Interviewer: What chemical problem does this site pose for an antibody?

Designer: The target, tubulin polymerization promoting protein from Clupeocephala, presents helices and loops where lysines mingle with aspartates and exposed hydrophobic side chains. A binder has to accommodate all of them at close range. The structures and binding changes here are computed, and no measurement confirms them.

Interviewer: The target sequence is: MLYFSLLTALEEAFRRFAIHGDTRATGKEMHGKNWSKLCKDCGVIDGKSITLTDVDIVFSKVKKKSARNITYDEFKTALAELARKKYKDKTGEERLRN

The starting antibody Fv, numbered sequentially along each chain, is: VH: QVQLQESGPGLVAPSQSLSITCTVSGFSLTDSHMNWVRQPPGKGLEWLGMIIFDGSTNYNSALKSRLSISKDNSKSQVFLKMNSLHTDDTARYYCARGNLSSFEYWGQGTTLTVSS VL: DIVLTQSPASLSASVGETVTITCRASGNIDDALAWYQQKQGKSPQLLVYYADRLLDGVPSRFSGSGSGTQYSLKINSLQPEDFGSYYCQHTDDYSSTFGGGTKLEIK

Modelled complex:
């Protein structure tokens, strides 16, 4: 039950950002403009470990080559990529200290 | 801290070839789209081409027949080659990191003069 | 290929004035437009991405607007350090193009 509730909340957040400021959006796919806004608004872009360019590159990696948008499944992959980038840096520092 | 630095020959004769290197630090070329841009003296910016994270390249259609962009991920270097130089190719040459929205990071640029 | 037509080519303004620079695309670019400032002898610096989003650290007197094929950069309360050239850019995964530039002179 809690697992499904968390997945529903993430999917609702995806739809909300997918349609933000775009009158043609259906909420099924997210444009790169809205992806970068989500990353900025949620503090993923911090100017240190994750930059604007980093989030744009992750979007490029997960989308289909000719597409301008990502699906919800691709969005989850993109979040995982960003988390690994942040976590990898911290884990490396922790291991060196430990 | 992201850094980009271009290095090149400075002066080249017409009909020869240009080779410029962009050396980067603070990020991986497997996580980057890299771009080349030039600016003739007193003129505007002209995009030359890109090499994206997977090694694919795209070029300015007007210059495509003369351009080749490559990279060495392990050396953190991106290369620009341009053949059959004219005096009109005299410019400052920049490398820049970016892609879908903009070029956030630029090198200082290196000047190429094409003169006999 | 998208062509960006930037106007005016040059502009003189006094400190404290508000100025607007325009960029017109030959086709719909869906807000994929950036603005750069280039001071003499320096590399371009990103100001605005996705038409209206300010890069962190850029003064709030800068603002971008527009949609479709018409875009603008506005500088409120012009400062002496705003002197330089300004460029619009459209880019995607496959290509990029710049406007012709606007030289802003403080007078």
């Amino acid at each position: 039950m809690l697992y499904f509730s968390l997945l529903t909340a993430l999917e609702e957040a995806f739809r909300r950002f997918a349609i933000h400021g775009d009158t043609r959006a259906t909420g099924k796919e997210m444009h790169g403009k809205n992806w970068s806004k989500l990353c900025k608004d949620c503090g993923v872009i911090d100017g240190k470990s994750i930059t604007l360019t980093d989030v744009d590159i992750v979007f490029s990696k997960v989308k289909k080559k000719s597409a301008r948008n990502i699906t919800y499944d691709e969005f989850k992959t993109a979040l995982a990529e960003l988390a690994r980038k942040k976590y990898k840096d911290k884990t490396g520092e922790e291991r060196l200290r430990n | 801290q992201v850094q980009l630095q271009e290095s090149g020959p400075g002066l080249v004769a017409p009909s020869q070839s240009l080779s410029i290197t962009c050396t980067v630090s603070g990020f991986s070329l497997t996580d980057s789209h890299m771009n080349w841009v030039r600016q003739p003296p007193g003129k505007g910016l002209e995009w030359l081409g890109m090499i994206i994270f997977d090694g694919s390249t795209n070029y300015n259609s007007a210059l495509k027949s003369r351009l080749s962009i490559s990279k060495d991920n392990s050396k953190s270097q991106v290369f620009l080659k341009m053949n059959s130089l004219h005096t009109d190719d005299t410019a400052r040459y920049y490398c820049a990191r970016g892609n879908l929205s903009s070029f956030e990071y630029w090198g200082q640029g290196t000047t190429l003069t094409v003169s006999s | 290929d998208i062509v960006l037509t930037q106007s005016p080519a040059s502009l003189s303004a006094s400190v404290g004035e508000t100025v607007t620079i325009t960029c017109r695309a030959s086709g719909n670019i869906d807000d994929a437009l950036a603005w750069y400032q280039q001071k003499q002898g320096k590399s371009p610096q990103l100001l605005v991405y996705y038409a209206d989003r300010l890069l962190d650290g850029v003064p709030s007197r800068f603002s971008g607007s527009g949609s479709g094929t018409q875009y603008s950069l506005k500088i409120n309360s012009l400062q002496p350090e705003d002197f330089g050239s300004y460029y619009c850019q459209h880019t995607d995964d496959y290509s990029s193009t710049f406007g012709g530039g606007t030289k802003l002179e403080i007078k």

In the first trial, is VH L100Y with VL Y94H better, worse or the same for binding?

Designer: The same, roughly, as predicted. In CDR-H3, VH L100 rests against target D56 and F59. Tyrosine keeps F59, reaches S60 and hydrogen-bonds to K63, while the VL histidine loses a faint touch on target K65 and S66. With other contacts coming and going, there is no net gain, and the starting antibody remains the working design.

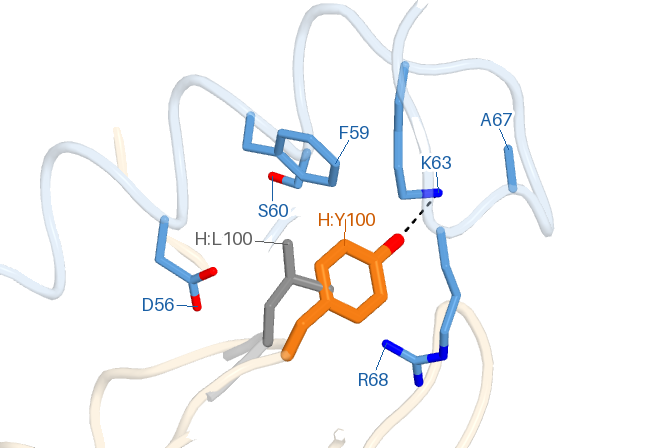
VH L100Y near target D56, F59, S60 and K63, with the old side chain gray, the new one orange and target residues blue. Throughout, dashed lines are the polar contacts of just the one model drawn; the discussion ignores those that don't recur across predictions.

Interviewer: Would VH S102D with VL Y49H make a stronger or weaker candidate?

Designer: Weaker, the prediction suggests. Framework residue VL Y49 lies against target L52, which VH S102 just grazes. The variant cannot be placed reliably, so its contacts are unknown. More polar groups may suit that leucine poorly, but either substitution could be responsible.

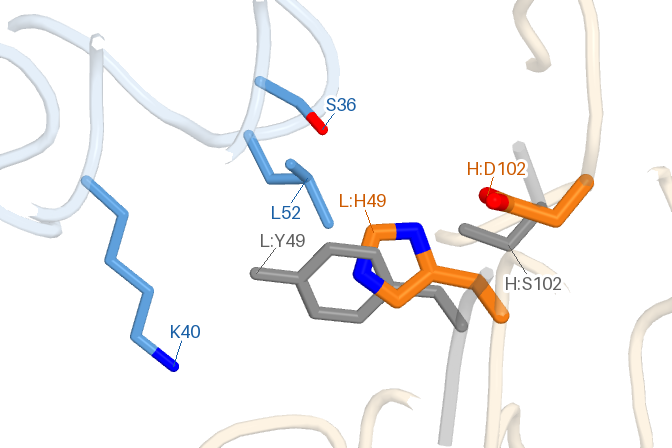
VL Y49H and VH S102D near target S36, K40 and L52.

Interviewer: Is VL Y49R with VL Y50R deleterious to binding?

Designer: Yes, severely so in the prediction. These tyrosines cover target L52, G32 and K33. No trustworthy arrangement emerges for the arginines, but I infer that replacing aromatic surfaces with positive charges near target K33 and K40 is costly.

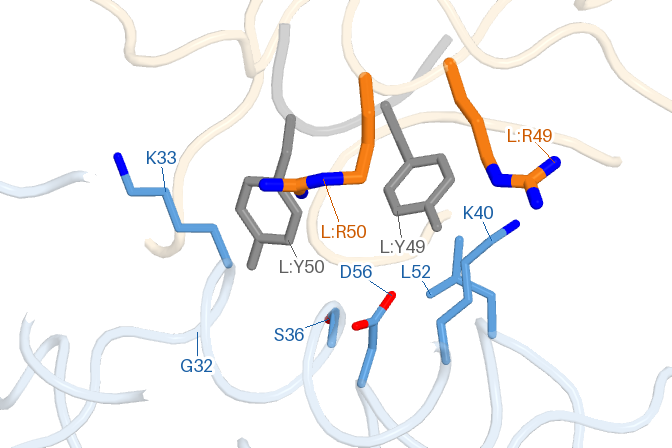
VL Y49R and Y50R near target G32, K33, K40 and L52.

Interviewer: Does VH D31K strengthen or weaken the complex?

Designer: It is predicted to weaken it. This CDR-H1 aspartate forms salt bridges with target K61 and K85. The variant's placement is uncertain, but a lysine there would plausibly turn attraction into repulsion.

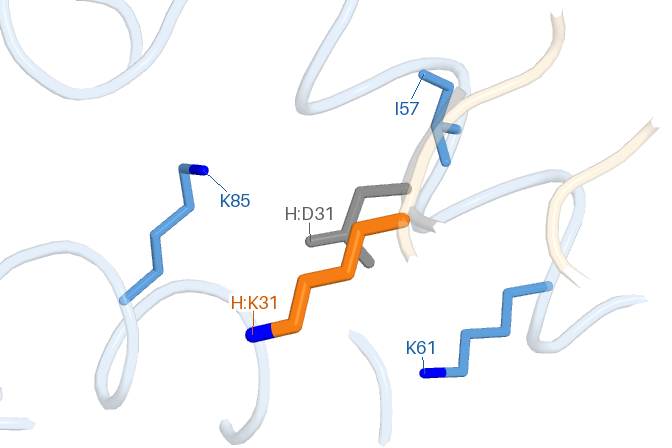
VH D31K near target K61 and K85.

Interviewer: Does binding get worse or better with VL D30S and VL Y49M?

Designer: Much worse, by the prediction. VL D30 only brushes target H31 and R68, while VL Y49 covers target L52. Methionine is hydrophobic but has no flat ring, which may matter. Without a dependable model of this complex, I cannot separate that from the lost negative charge.

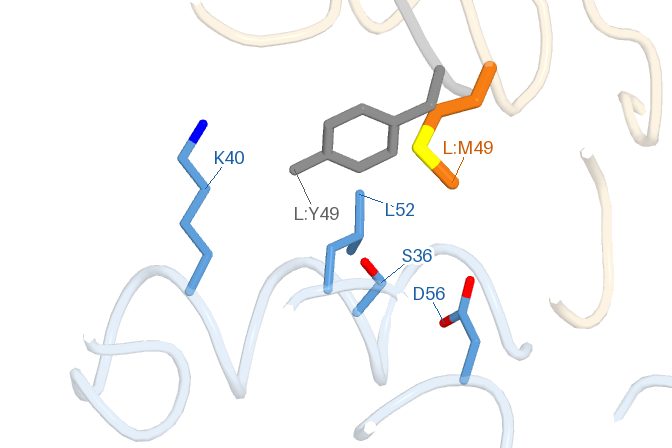
VL Y49M near target S36, K40 and L52.

Interviewer: What happens to binding with VH E104Y and VL Y94W?

Designer: Predicted binding stays about where it is. VH E104 hydrogen-bonds to the side chain and backbone of target T53, which tyrosine merely skims. The VL tryptophan stays peripheral, near target K65. The contacts do not explain why losing those bonds costs so little.

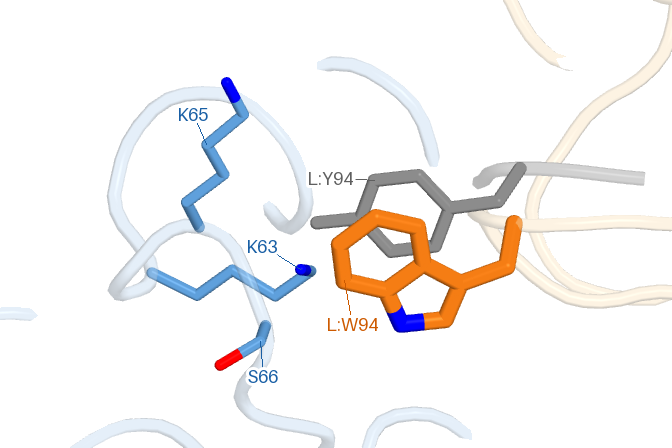
VL Y94W near target K63, K65 and S66.

Interviewer: Is VH D31N better, worse or the same as the working design?

Designer: About the same, as computed. Asparagine replaces the salt bridges to target K61 and K85 with a hydrogen bond to K61. Since lysine here fares worse, avoiding positive charge seems more important than supplying negative charge. The aspartate stays.

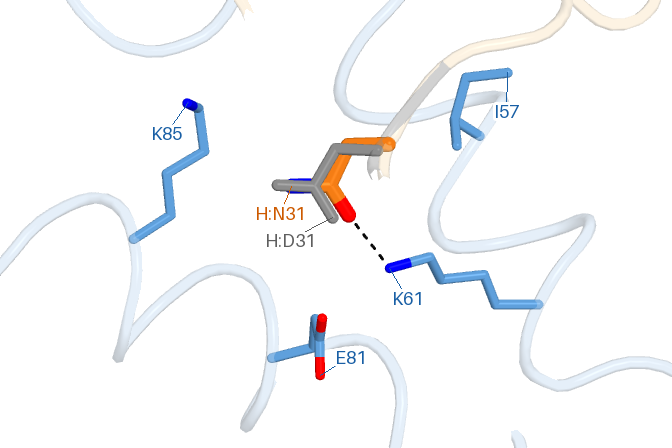
VH D31N near target K61 and K85.

Interviewer: Would VH N99S with VH L100I be a stronger or weaker candidate?

Designer: Stronger, it seems from the prediction, and both enter the working design. VH N99 simply leans on target D56. The smaller serine hydrogen-bonds to it and nestles against target T53 and I57, while isoleucine keeps leucine's contacts with D56 and F59. A closer fit to the helix may outweigh hydrogen bonds lost to target S36 and S60, though neither substitution can take the credit alone.

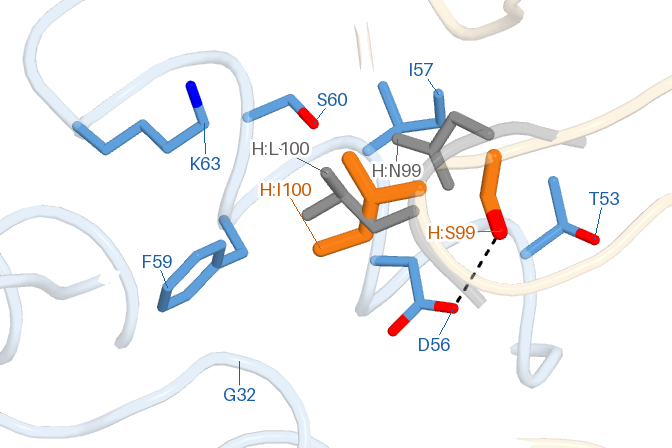
VH N99S and L100I near target T53, D56, I57 and F59.

Interviewer: Is VH S99N with VL D93E deleterious?

Designer: Yes, it is predicted to be. Asparagine gives up the serine's fit against target T53, D56 and I57 for a hydrogen bond to S60. In CDR-L3, glutamate keeps the salt bridge to target K63 but bonds to the S66 backbone instead of S60. That fits a preference for serine at VH 99, without proving it.

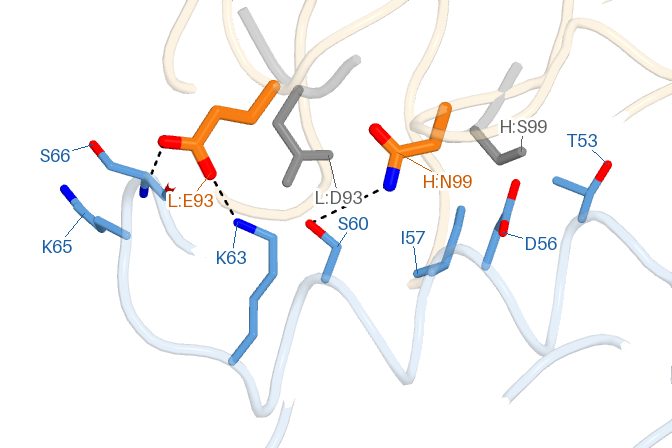
VH S99N and VL D93E near target D56, I57, S60, K63 and S66.

Interviewer: Do VH S101R and VL I29V strengthen or weaken the complex?

Designer: They weaken it in the model. VH S101 hydrogen-bonds to target D56. Arginine hardly reaches that aspartate despite its opposite charge, and VH I100 loses contact with it too. VL 29 stays marginal to target R68 either way, so I suspect arginine is too bulky here.

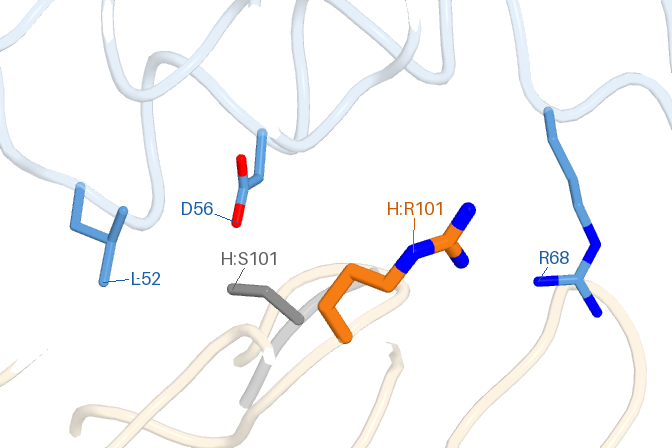
VH S101R near target L52, D56 and R68.

Interviewer: Does binding get worse or better with VH D54F and VH R97L?

Designer: Worse, most likely, going by the prediction. Leucine preserves VH R97's packing against target T53 but cannot make its salt bridge to target D54. Neither residue at VH 54 engages the target consistently, so the lost charge pair is the likelier cause.

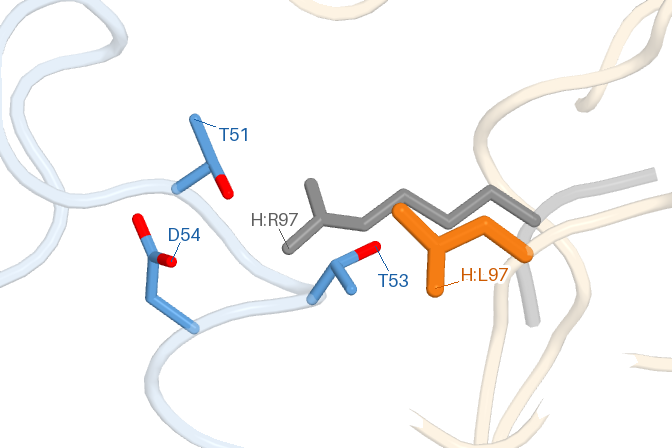
VH R97L near target T51, T53 and D54.

Interviewer: What happens with VH F53I and VL A32E?

Designer: Predicted binding goes down. In CDR-H2, isoleucine still lies against target S60 and K61, as phenylalanine does. The VL glutamate finds no lasting partner, whereas alanine grazes target R68. The antibody also shifts, gaining a salt bridge to target K63 and losing that to K85, which obscures the cause.

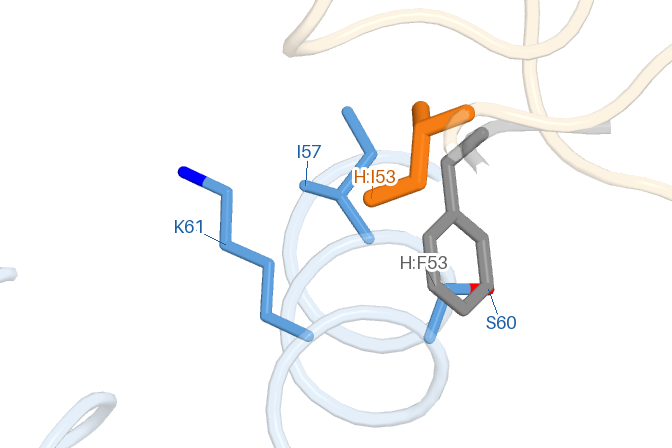
VH F53I near target I57, S60 and K61, with the old binder overlaid on the new pose.

Interviewer: Is VL R53D better, worse or the same?

Designer: Better, as predicted, and it joins the working design. The CDR-L2 arginine lies along target K33 and K37 and hydrogen-bonds to the K33 backbone, but brings like charges together. Aspartate forms a salt bridge with K33, displacing VL D31 as its partner, and backbone hydrogen bonds appear at target K33 and K40. This substitution comes alone, so it earns the credit, probably through better charge matching.

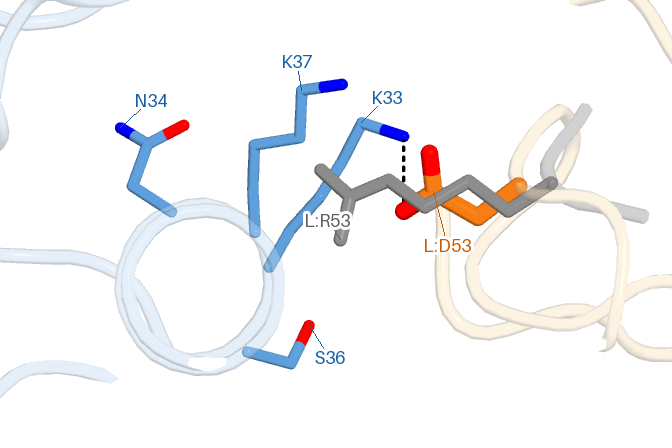
VL R53D near target K33, S36 and K37.

Interviewer: Would VH D31N with VH E104P be stronger or weaker?

Designer: Weaker, according to the model. Asparagine again keeps only a hydrogen bond to target K61, and proline loses the glutamate's bonds to target T53. VH D31N alone is neutral in the earlier background, so suspicion falls on proline. Because tyrosine at VH 104 appears tolerated, backbone restriction may matter more than the missing bonds.

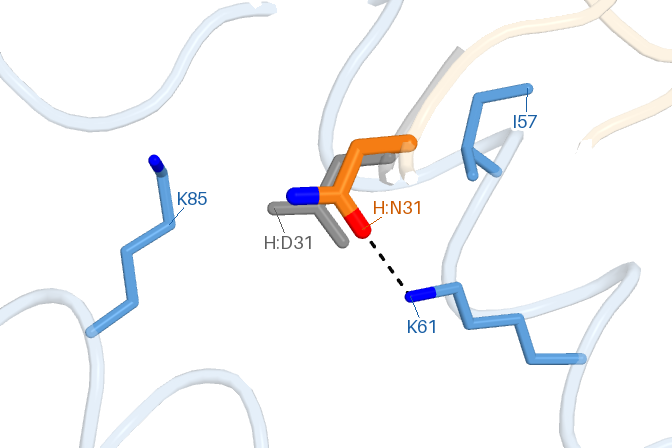
VH D31N near target I57, K61 and K85.

Interviewer: Is VH I100L with VL Y49W deleterious?

Designer: Yes, the predicted loss is large. Leucine keeps target F59 and adds K63, while tryptophan keeps target L52 and adds S36. VL D53 switches from target K33 to K40, and contacts with target S60 disappear. The larger ring may disturb the fit, but these changes do not clearly explain so steep a drop.

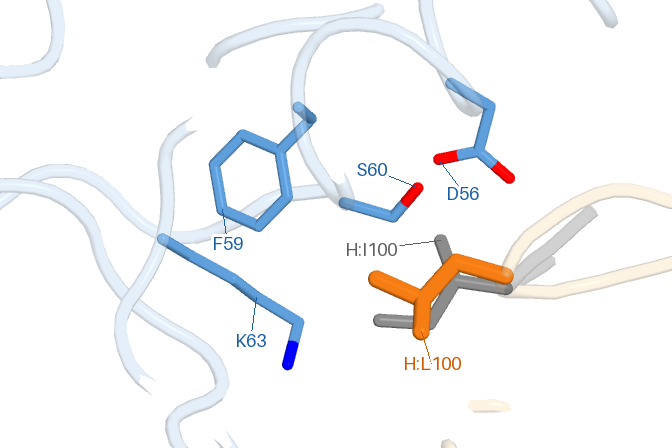
VH I100L near target D56, F59, S60 and K63.

Interviewer: Do VH F53D and VL L55Y strengthen or weaken the complex?

Designer: They strengthen it in the prediction, and both are kept. The VH aspartate trades phenylalanine's packing for a salt bridge to target K61, which VH T30 and D31 release. The VL tyrosine settles against target L52, which leucine scarcely reaches, and VH E104 closes in on it too. Charge pairing and better coverage could both contribute.

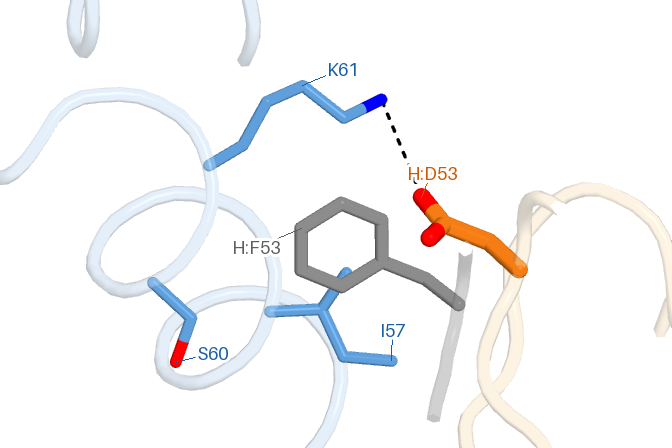
VH F53D near target I57, S60 and K61.

Interviewer: Which design comes out best overall?

Designer: That one, carrying VH F53D, N99S and L100I with VL R53D and L55Y. It is predicted to bind far better than the start, with moderate confidence in the interface. Its sequence is: VH: QVQLQESGPGLVAPSQSLSITCTVSGFSLTDSHMNWVRQPPGKGLEWLGMIIDDGSTNYNSALKSRLSISKDNSKSQVFLKMNSLHTDDTARYYCARGSISSFEYWGQGTTLTVSS VL: DIVLTQSPASLSASVGETVTITCRASGNIDDALAWYQQKQGKSPQLLVYYADDLYDGVPSRFSGSGSGTQYSLKINSLQPEDFGSYYCQHTDDYSSTFGGGTKLEIK

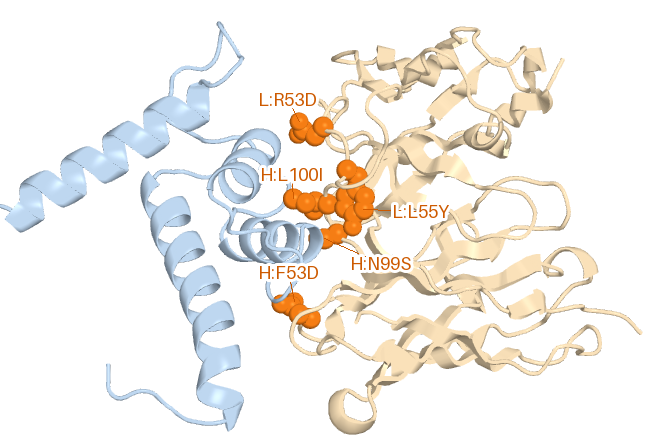
The whole final complex, with the target pale blue, the binder pale orange and side chains that differ from the start as orange spheres.

Interviewer: What does this target want from a binder?

Designer: The predictions favor acidic side chains facing its lysines: VL D52 and D53 at target K33, VL D56 at K40, VH D53 at K61 and VL D93 at K63. The support is clearest for VL D53. Target D54 calls for the opposite charge, supplied by VH R97.

They also favor tyrosines at VL 49 and 55 over target L52, and at VL 50 across G32 and K33. Every variant replacing VL Y49 fares worse, though each carries another substitution. Around target D56 and F59, they favor serines at VH 99 and 101 flanking a hydrophobic residue, here VH I100, although the final model shows a clear contact for only the second serine.

They argue against positive charge at VH 31 and VL 53 and, less certainly, against bulk at VH 101 and proline at VH 104.